# Editing a nanobody against a putative Se/S carrier domain

The target was a putative Se/S carrier protein-like domain-containing protein from Eubacteriales.

Target sequence: MECLAIYDSGNFAYRVCRIFEKKGLEFEVIATPCKISEAGCGYCLSFPCEYLKSVLAESLACGCPVRAAYKVVEQNRKREYIKIER

Starting nanobody, numbered sequentially along the chain: QLQLVESGGGLVQAGGSLRLSCTASGRVYVMGWFRQGPGKEREFVALISWESDRTYYADSVKGRFTISRDNAKNTLYLQMNSLKSEDTAVYYCAALRVSEDVDSWKIYWGKGTRVTVSS

Predicted complex (target, then binder):
């Protein structure tokens, strides 16, 4: 299952992505889906949900705290986004 | 809710040492320390995983600060040695909770404890 982590800046998403790349994990920085984008543009981190705890911890450690997180589900052959509550 | 109670701040001369403490009222996944100096943004200092004891340090404090925990007391410590004037800041305890089914998460912040390093 795919998860998305939203940051205050696309630079934060890229920084965290690079941290996990150095650990041998291939996460991805993608355009933030319009359904969940407050500004209409932006980039977020895409990763397997099993890594959410690690992503939250590393993001906090690098000064890039996650602003919001979503689970991605497929429903009626479309991607839907379920907010992980804070 | 989770409460974080900090202590140990104070005035100390450069080269001196202080030990900060933070007690959490409930289960946490990760705890750590952040600081905010005069006119600066809050910055990461150190973090420790409650599950694995893995530690993380900002480059500016490596070799001088040691983060640790006491599981029985649910208490986080920061031993600060060789203090410099640039270490002057309000130090905030932080804790991360994540639900077991990973459907909720929250970062909790303490009120801060002031550390002043005089030359």

All structures and binding outcomes here were computed predictions, and none was checked by experiment.

## Variant 1: L47V

The binder's Leu47, which rested against Leu60 and Ala61 on a target helix, was shortened to valine. The edit was predicted to impair binding, and the starting design remained the parent sequence. The variant could not be placed reliably on the target, so its contacts were unknown. Valine, which branches next to the backbone, may have covered this nonpolar patch less well.

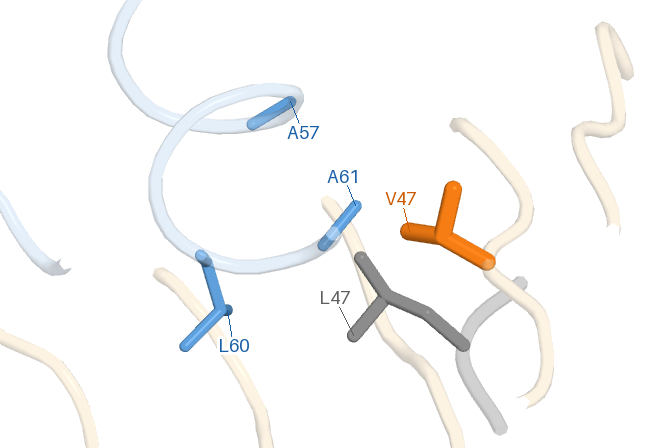
L47V, with the old side chain in gray, the new one in orange, and target residues Ala57, Leu60 and Ala61 in blue. Dashes in these pictures mark polar contacts in a single prediction; a bond that most other predictions lack is treated as absent in the text.

## Variant 2: V102L

Leucine replaced the binder's Val102, which touched target Leu52 and hydrogen-bonded through its backbone to target Lys71. Predicted binding was stronger, and this variant became the parent sequence.

Leu102 kept both interactions and also reached target Cys49, while the neighboring binder residue Asp103 gained a salt bridge with Lys71. The extra carbon probably let the side chain cover more nonpolar surface without disturbing the backbone.

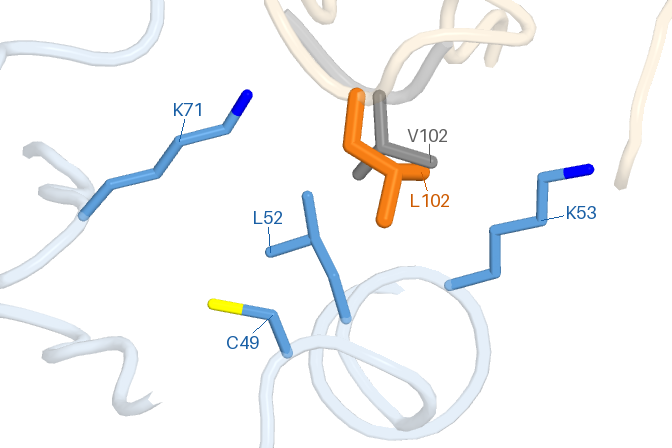
V102L beside target Cys49, Leu52, Lys53 and Lys71.

## Variant 3: V98F

The binder's Val98, lying against target Lys53, was enlarged to phenylalanine. This was predicted to impair binding severely, so the edit was dropped.

Phe98 touched target Leu52 and Leu56 as well as Lys53. However, binder Leu102 now met Lys53 and lost both its Cys49 contact and its backbone hydrogen bond to Lys71. The ring seemed to gain its contacts by crowding the rest of its own loop.

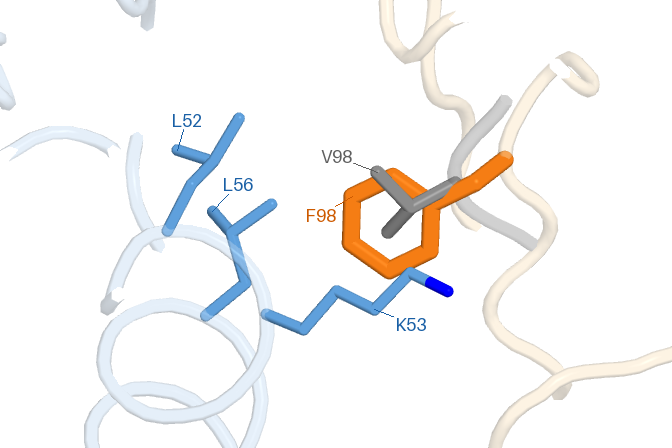
V98F with target Leu52, Lys53 and Leu56.

## Variant 4: W105H

Histidine took the place of binder Trp105. The tryptophan nestled among target Leu56, Val66, Ile84 and Arg86, hydrogen-bonded to the backbone of Ile84, and paired its own backbone with that of Glu85. Predicted binding was far weaker, and tryptophan stayed.

No dependable model of the complex emerged. Histidine is smaller and more polar, and probably could not fill this largely hydrophobic site.

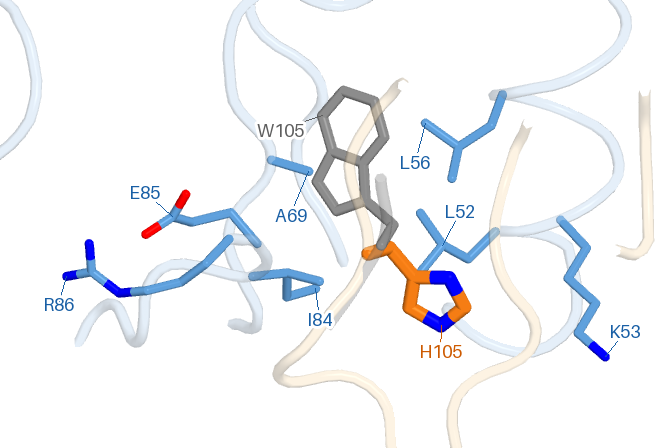
W105H among target residues including Leu56, Ile84, Glu85 and Arg86.

## Variant 5: R54T, L96F, L102G and S104T

In the parent sequence, Arg54 formed a salt bridge with target Glu58 while sitting near the like charge of target Lys23. Binder Leu96 touched target Leu56, Leu102 engaged target Cys49, Leu52 and Lys71, and Ser104 met target Glu85. Together the edits were predicted to impair binding greatly, and none was kept.

The variant's position on the target was uncertain. Removing the leucine side chain at 102 or adding bulk at 96 could each have hurt, but the effects could not be separated.

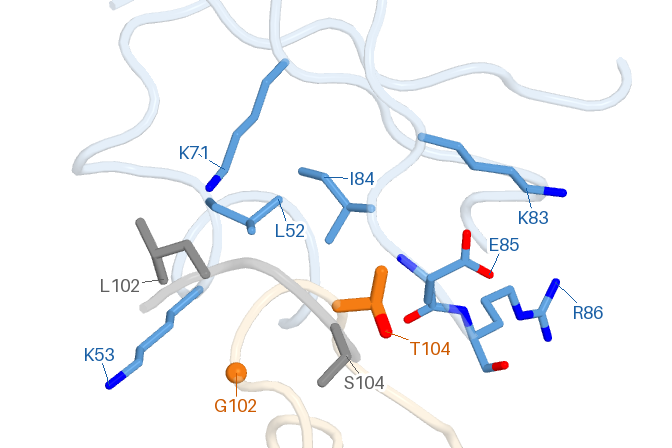
L102G and S104T overlaid on the parent's pose, near target Leu52, Lys71 and Glu85.

## Variant 6: Y29L, V98F, S104W and W105I

Binder Tyr29 and Val98 both leaned on target Lys53, while Ser104 and Trp105 lay along the target's Ile84 to Arg86 stretch. With all four replaced, predicted binding was much weaker, and the parent sequence stood.

The new contacts could not be trusted. Since V98F and another replacement of Trp105 had each been costly alone, those positions were the likeliest causes.

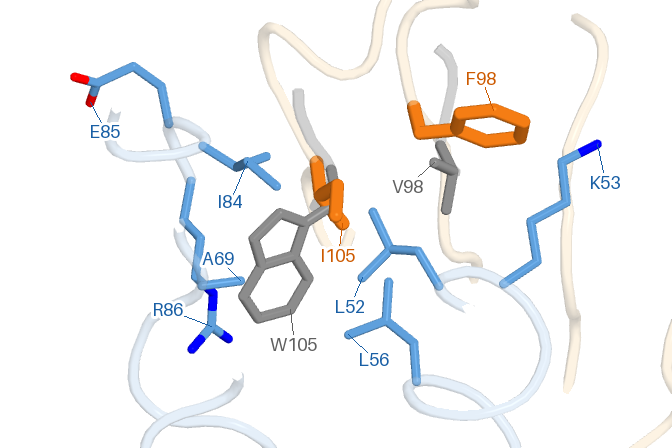
W105I and V98F, with target residues including Lys53, Leu56 and Ile84.

## Variant 7: E100D

The binder's Glu100, which had no lasting contact with the target, was shortened to aspartate. Predicted binding was essentially unchanged, and the edit was not adopted. Asp100 found no steady partner either, so keeping the charge on a free side chain apparently mattered little.

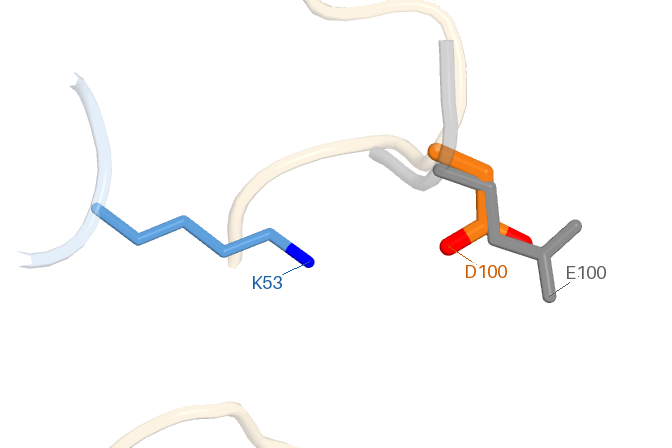
E100D and target Lys53.

## Variant 8: L102I, D103T and S104R

Binder Leu102 touched target Cys49 and Leu52, Asp103 paired with target Lys71 and bonded to the Glu85 backbone, and Ser104 rested against Glu85. Editing all three was predicted to impair binding, so the variant was set aside.

Both backbone hydrogen bonds survived, but Ile102 traded Cys49 for contact with Lys71, Thr103 lacked the salt bridge, and Arg104 only grazed the target. Poorer side-chain fit along this stretch was a plausible cause. Notably, placing arginine near target Glu85 did not produce a salt bridge.

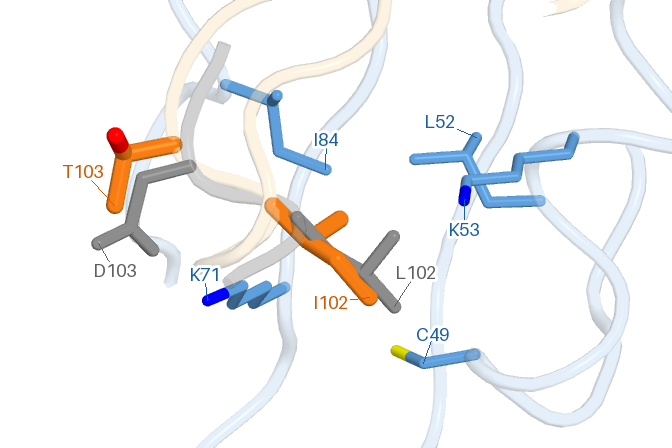
L102I and D103T near target Cys49, Leu52, Lys71 and Ile84.

## Variant 9: E51R, Y56N and L102V

The binder's Glu51 formed a salt bridge with target Lys53, and its Tyr56 lay over target Glu58 and Ala61, hydrogen-bonding to the glutamate. The third edit returned Leu102, next to target Cys49 and Leu52, to valine. Predicted binding was weaker, and the edits were discarded.

Arg51 had no stable partner, Asn56 only brushed the helix, and the Cys49 contact and Asp103 salt bridge disappeared. Binder Leu96 gained target Ala57, apparently too little compensation for reversing a complementary charge, removing a ring and undoing an earlier gain.

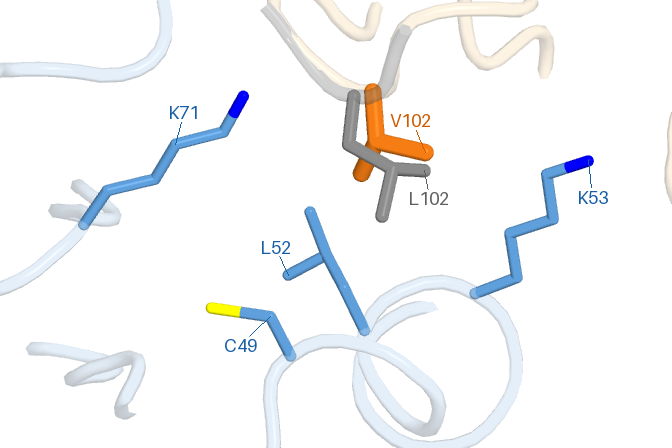
L102V alongside target Cys49, Leu52, Lys53 and Lys71.

## Variant 10: Y29H, V98K and S104R

These edits altered binder Tyr29 and Val98, both against target Lys53, and Ser104, against target Glu85. They were predicted to impair binding sharply and were not retained.

No clear binding arrangement was found. A lysine at 98 might have been repelled by Lys53, although this variant did not isolate that effect.

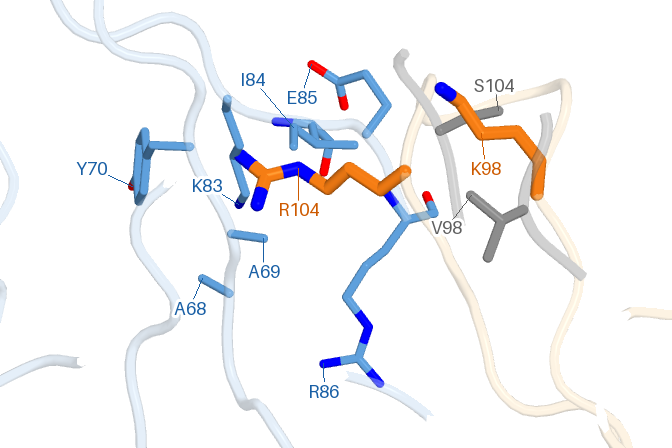
S104R and V98K superimposed on the parent's pose, with target residues including Ile84, Glu85 and Arg86.

## Variant 11: E51R, Y56F and L102I

Binder Glu51, the partner of target Lys53, again became arginine. Tyr56 lost the hydroxyl that bonded to target Glu58, and Leu102, beside target Cys49 and Leu52, became isoleucine. The result was weaker predicted binding, leaving the parent sequence in place.

Phe56 still covered Glu58 and Ala61, and Ile102 touched Cys49, Leu52 and Lys71. Yet the Lys53 salt bridge and the hydrogen bonds to Glu58 and Lys71 were gone, suggesting that surface contact could not substitute for these polar links.

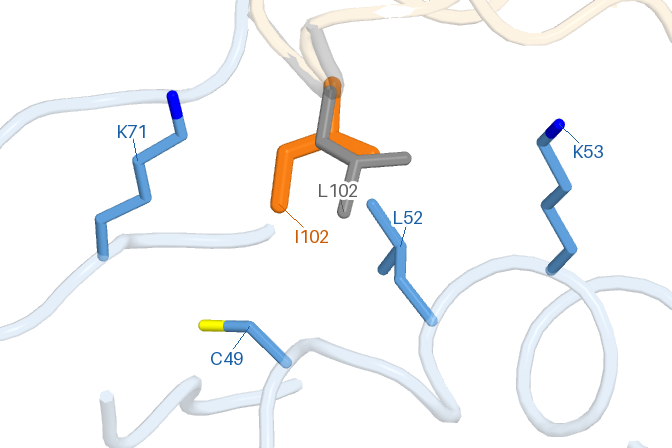
L102I with target Cys49, Leu52, Lys53 and Lys71.

## Variant 12: E100D, K106N and I107V

Neither Glu100 nor Lys106 of the binder held a steady target contact, while Ile107 touched target Leu60. This combination was predicted to improve binding and became the parent sequence.

Asn106 hydrogen-bonded to target Arg86, Val107 kept Leu60, and Asp100 lightly met target Lys53. Binder Leu96 also gained target Ala57, while Ser104 loosened from target Glu85. Replacing a positive charge near Arg86 with a neutral hydrogen-bond partner was an attractive explanation, though K106N was never tried alone.

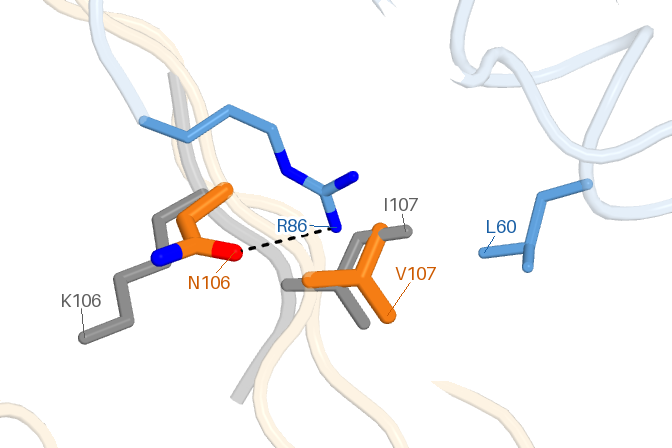
I107V and K106N beside target Leu60 and Arg86.

## Variant 13: W50F, R54K and D103S

Binder Trp50 had no consistent target contact, whereas Arg54 and Asp103 formed salt bridges with target Glu58 and Lys71, respectively. Predicted binding stayed about level, and the parent sequence was kept.

Phe50 remained free, Lys54 still sat near target Lys23, and Ser103 preserved the backbone bond to target Glu85. Both salt bridges vanished. They may have been worth little, as is common for charges exposed to water, or the edits may have offset one another.

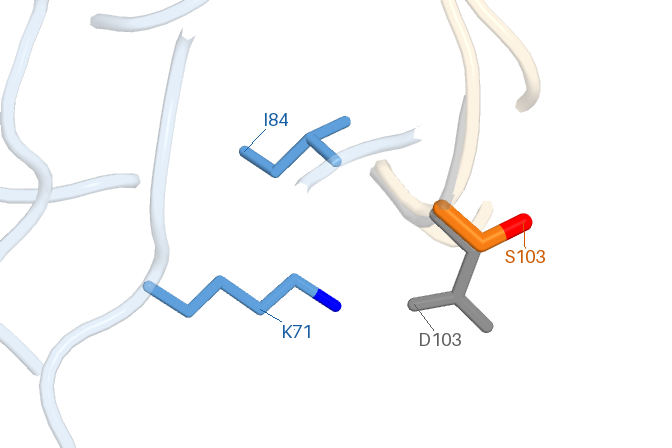
D103S near target Lys71 and Ile84.

## Variant 14: L96H, L102I and N106D

The binder's Leu96 sat against target Leu56 and Ala57, Leu102 against target Cys49 and Leu52, and Asn106 bonded to target Arg86. Predicted binding became far weaker, and all three edits were rejected.

The complex was too uncertain to interpret. Polar histidine on a nonpolar patch was one possible cause, and L102I had also appeared in earlier unfavorable variants.

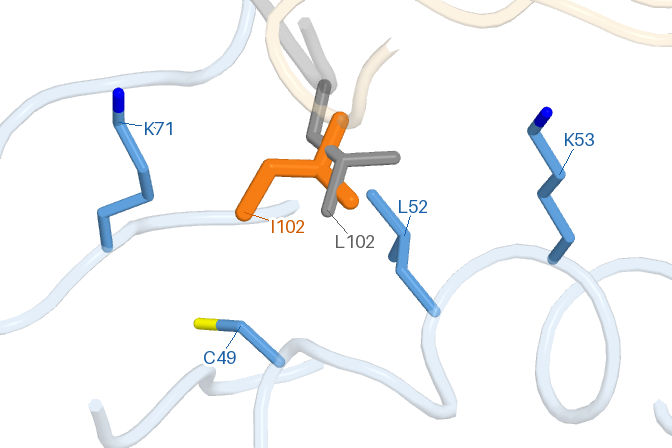
L102I shown near target Cys49, Leu52, Lys53 and Lys71.

## Variant 15: V30T, L47I, S104D and V107D

Binder Val30 skimmed target Ala57, and Ser104 skimmed target Ile84 and Glu85. Leu47 and Val107 both touched target Leu60, with Leu47 also reaching Ala61. The edits were predicted to impair binding heavily and were not carried forward.

Thr30 changed little, Asp104 met Glu85, and Asp107 gained a salt bridge with target Arg86. However, neither Ile47 nor Asp107 touched Leu60, and the hydrogen bonds from binder Trp105 to Ile84 and Asn106 to Arg86 were lost. The new charge pair probably could not repay those losses.

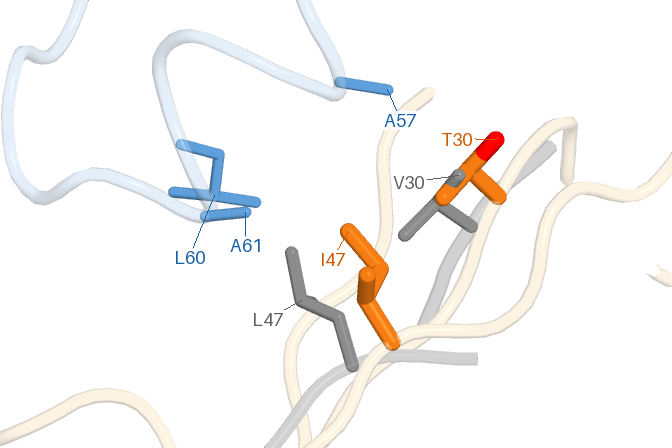
L47I and V30T with target Ala57, Leu60 and Ala61.

## Variant 16: T55L

Leucine replaced binder Thr55, which made no persistent contact with the target. Predicted binding was stronger, and the edit joined the parent sequence.

Leu55 made no steady contact either, so the contacts did not explain the gain. An indirect effect on its binder neighbors, Arg54 and Tyr56, was possible.

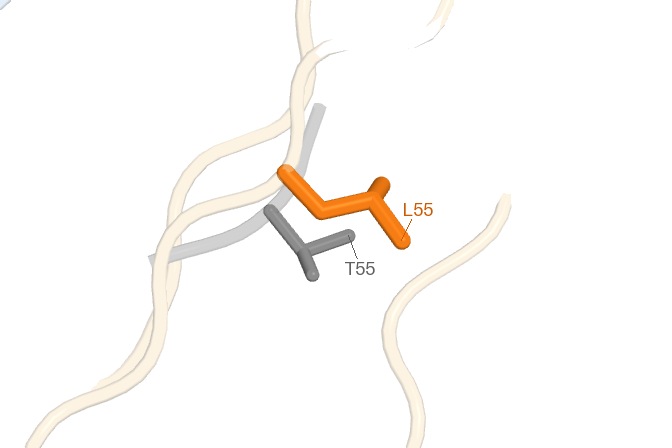
T55L, with no target residue close enough to be drawn.

## Variant 17: V28A, V30A, S49N and D103S

Binder Val28 and Ser49 lacked steady target contacts, Val30 grazed target Ala57, and Asp103 engaged target Lys71 and the Glu85 backbone. This set was predicted to improve binding and was kept.

Ala28, Ala30 and Asn49 held no lasting contacts. Ser103 retained the backbone bond without the salt bridge, while binder Asp100 gained a salt bridge with target Lys53. A subtle loop adjustment may have helped, but no single edit could be credited.

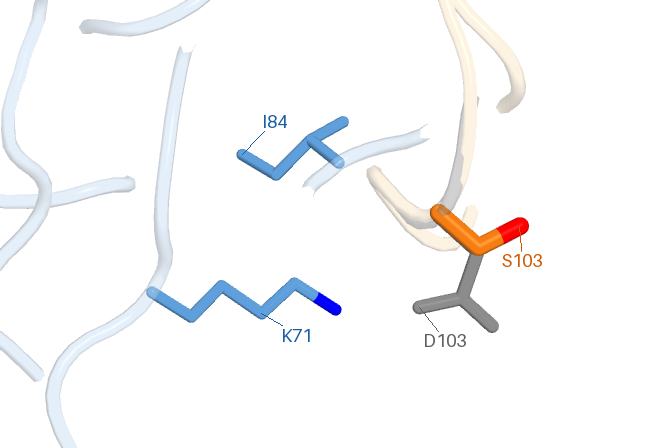
D103S alongside target Lys71 and Ile84.

## The final design

Variant 17 was the best overall, with a confidently modelled interface and far stronger predicted binding than the starting nanobody. It carried V28A, V30A, S49N, T55L, E100D, V102L, D103S, K106N and I107V.

Final sequence: QLQLVESGGGLVQAGGSLRLSCTASGRAYAMGWFRQGPGKEREFVALINWESDRLYYADSVKGRFTISRDNAKNTLYLQMNSLKSEDTAVYYCAALRVSDDLSSWNVYWGKGTRVTVSS

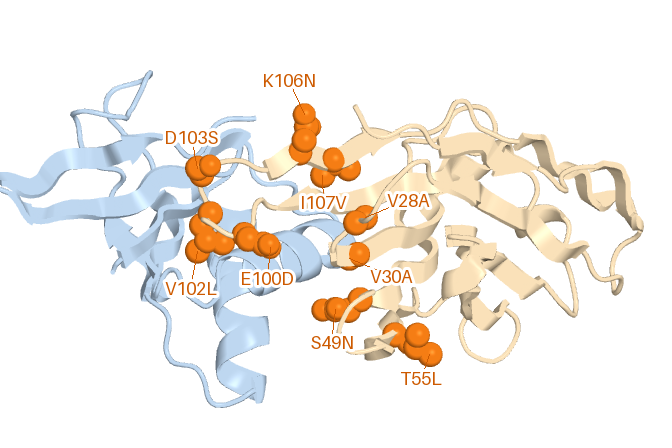
The final complex, with the target in pale blue, the binder in pale orange, and side chains that differ from the start as orange spheres.

## What this target wants from a binder

The predictions favored nonpolar coverage of the target's helical face from Leu52 to Ala61. In the final binder, Leu47, Leu96, Val98 and Val107 supplied aliphatic contacts, supported by Tyr29 and the unedited Phe34 and Phe44. Single edits gave the clearest preferences: tryptophan over histidine at 105, leucine over valine at 47 and 102, and compact valine over phenylalanine at 98.

Around that core, favored designs preserved backbone hydrogen bonds from binder position 102 to target Lys71 and from 103 and 105 to target Glu85, with serine sufficient at 103. Combined edits suggested, less firmly, acidic residues at 51 and 100 near target Lys53, tyrosine at 56 for target Glu58, and asparagine at 106 for target Arg86. Leucine at 55 was favored without an evident contact.

The predictions argued against shrinking binder Trp105 or crowding position 98 and, more tentatively, against positive charges near target Lys53 or polar residues at binder positions 96 and 107. New contacts tended not to help when they came at the expense of existing hydrophobic coverage and hydrogen bonds.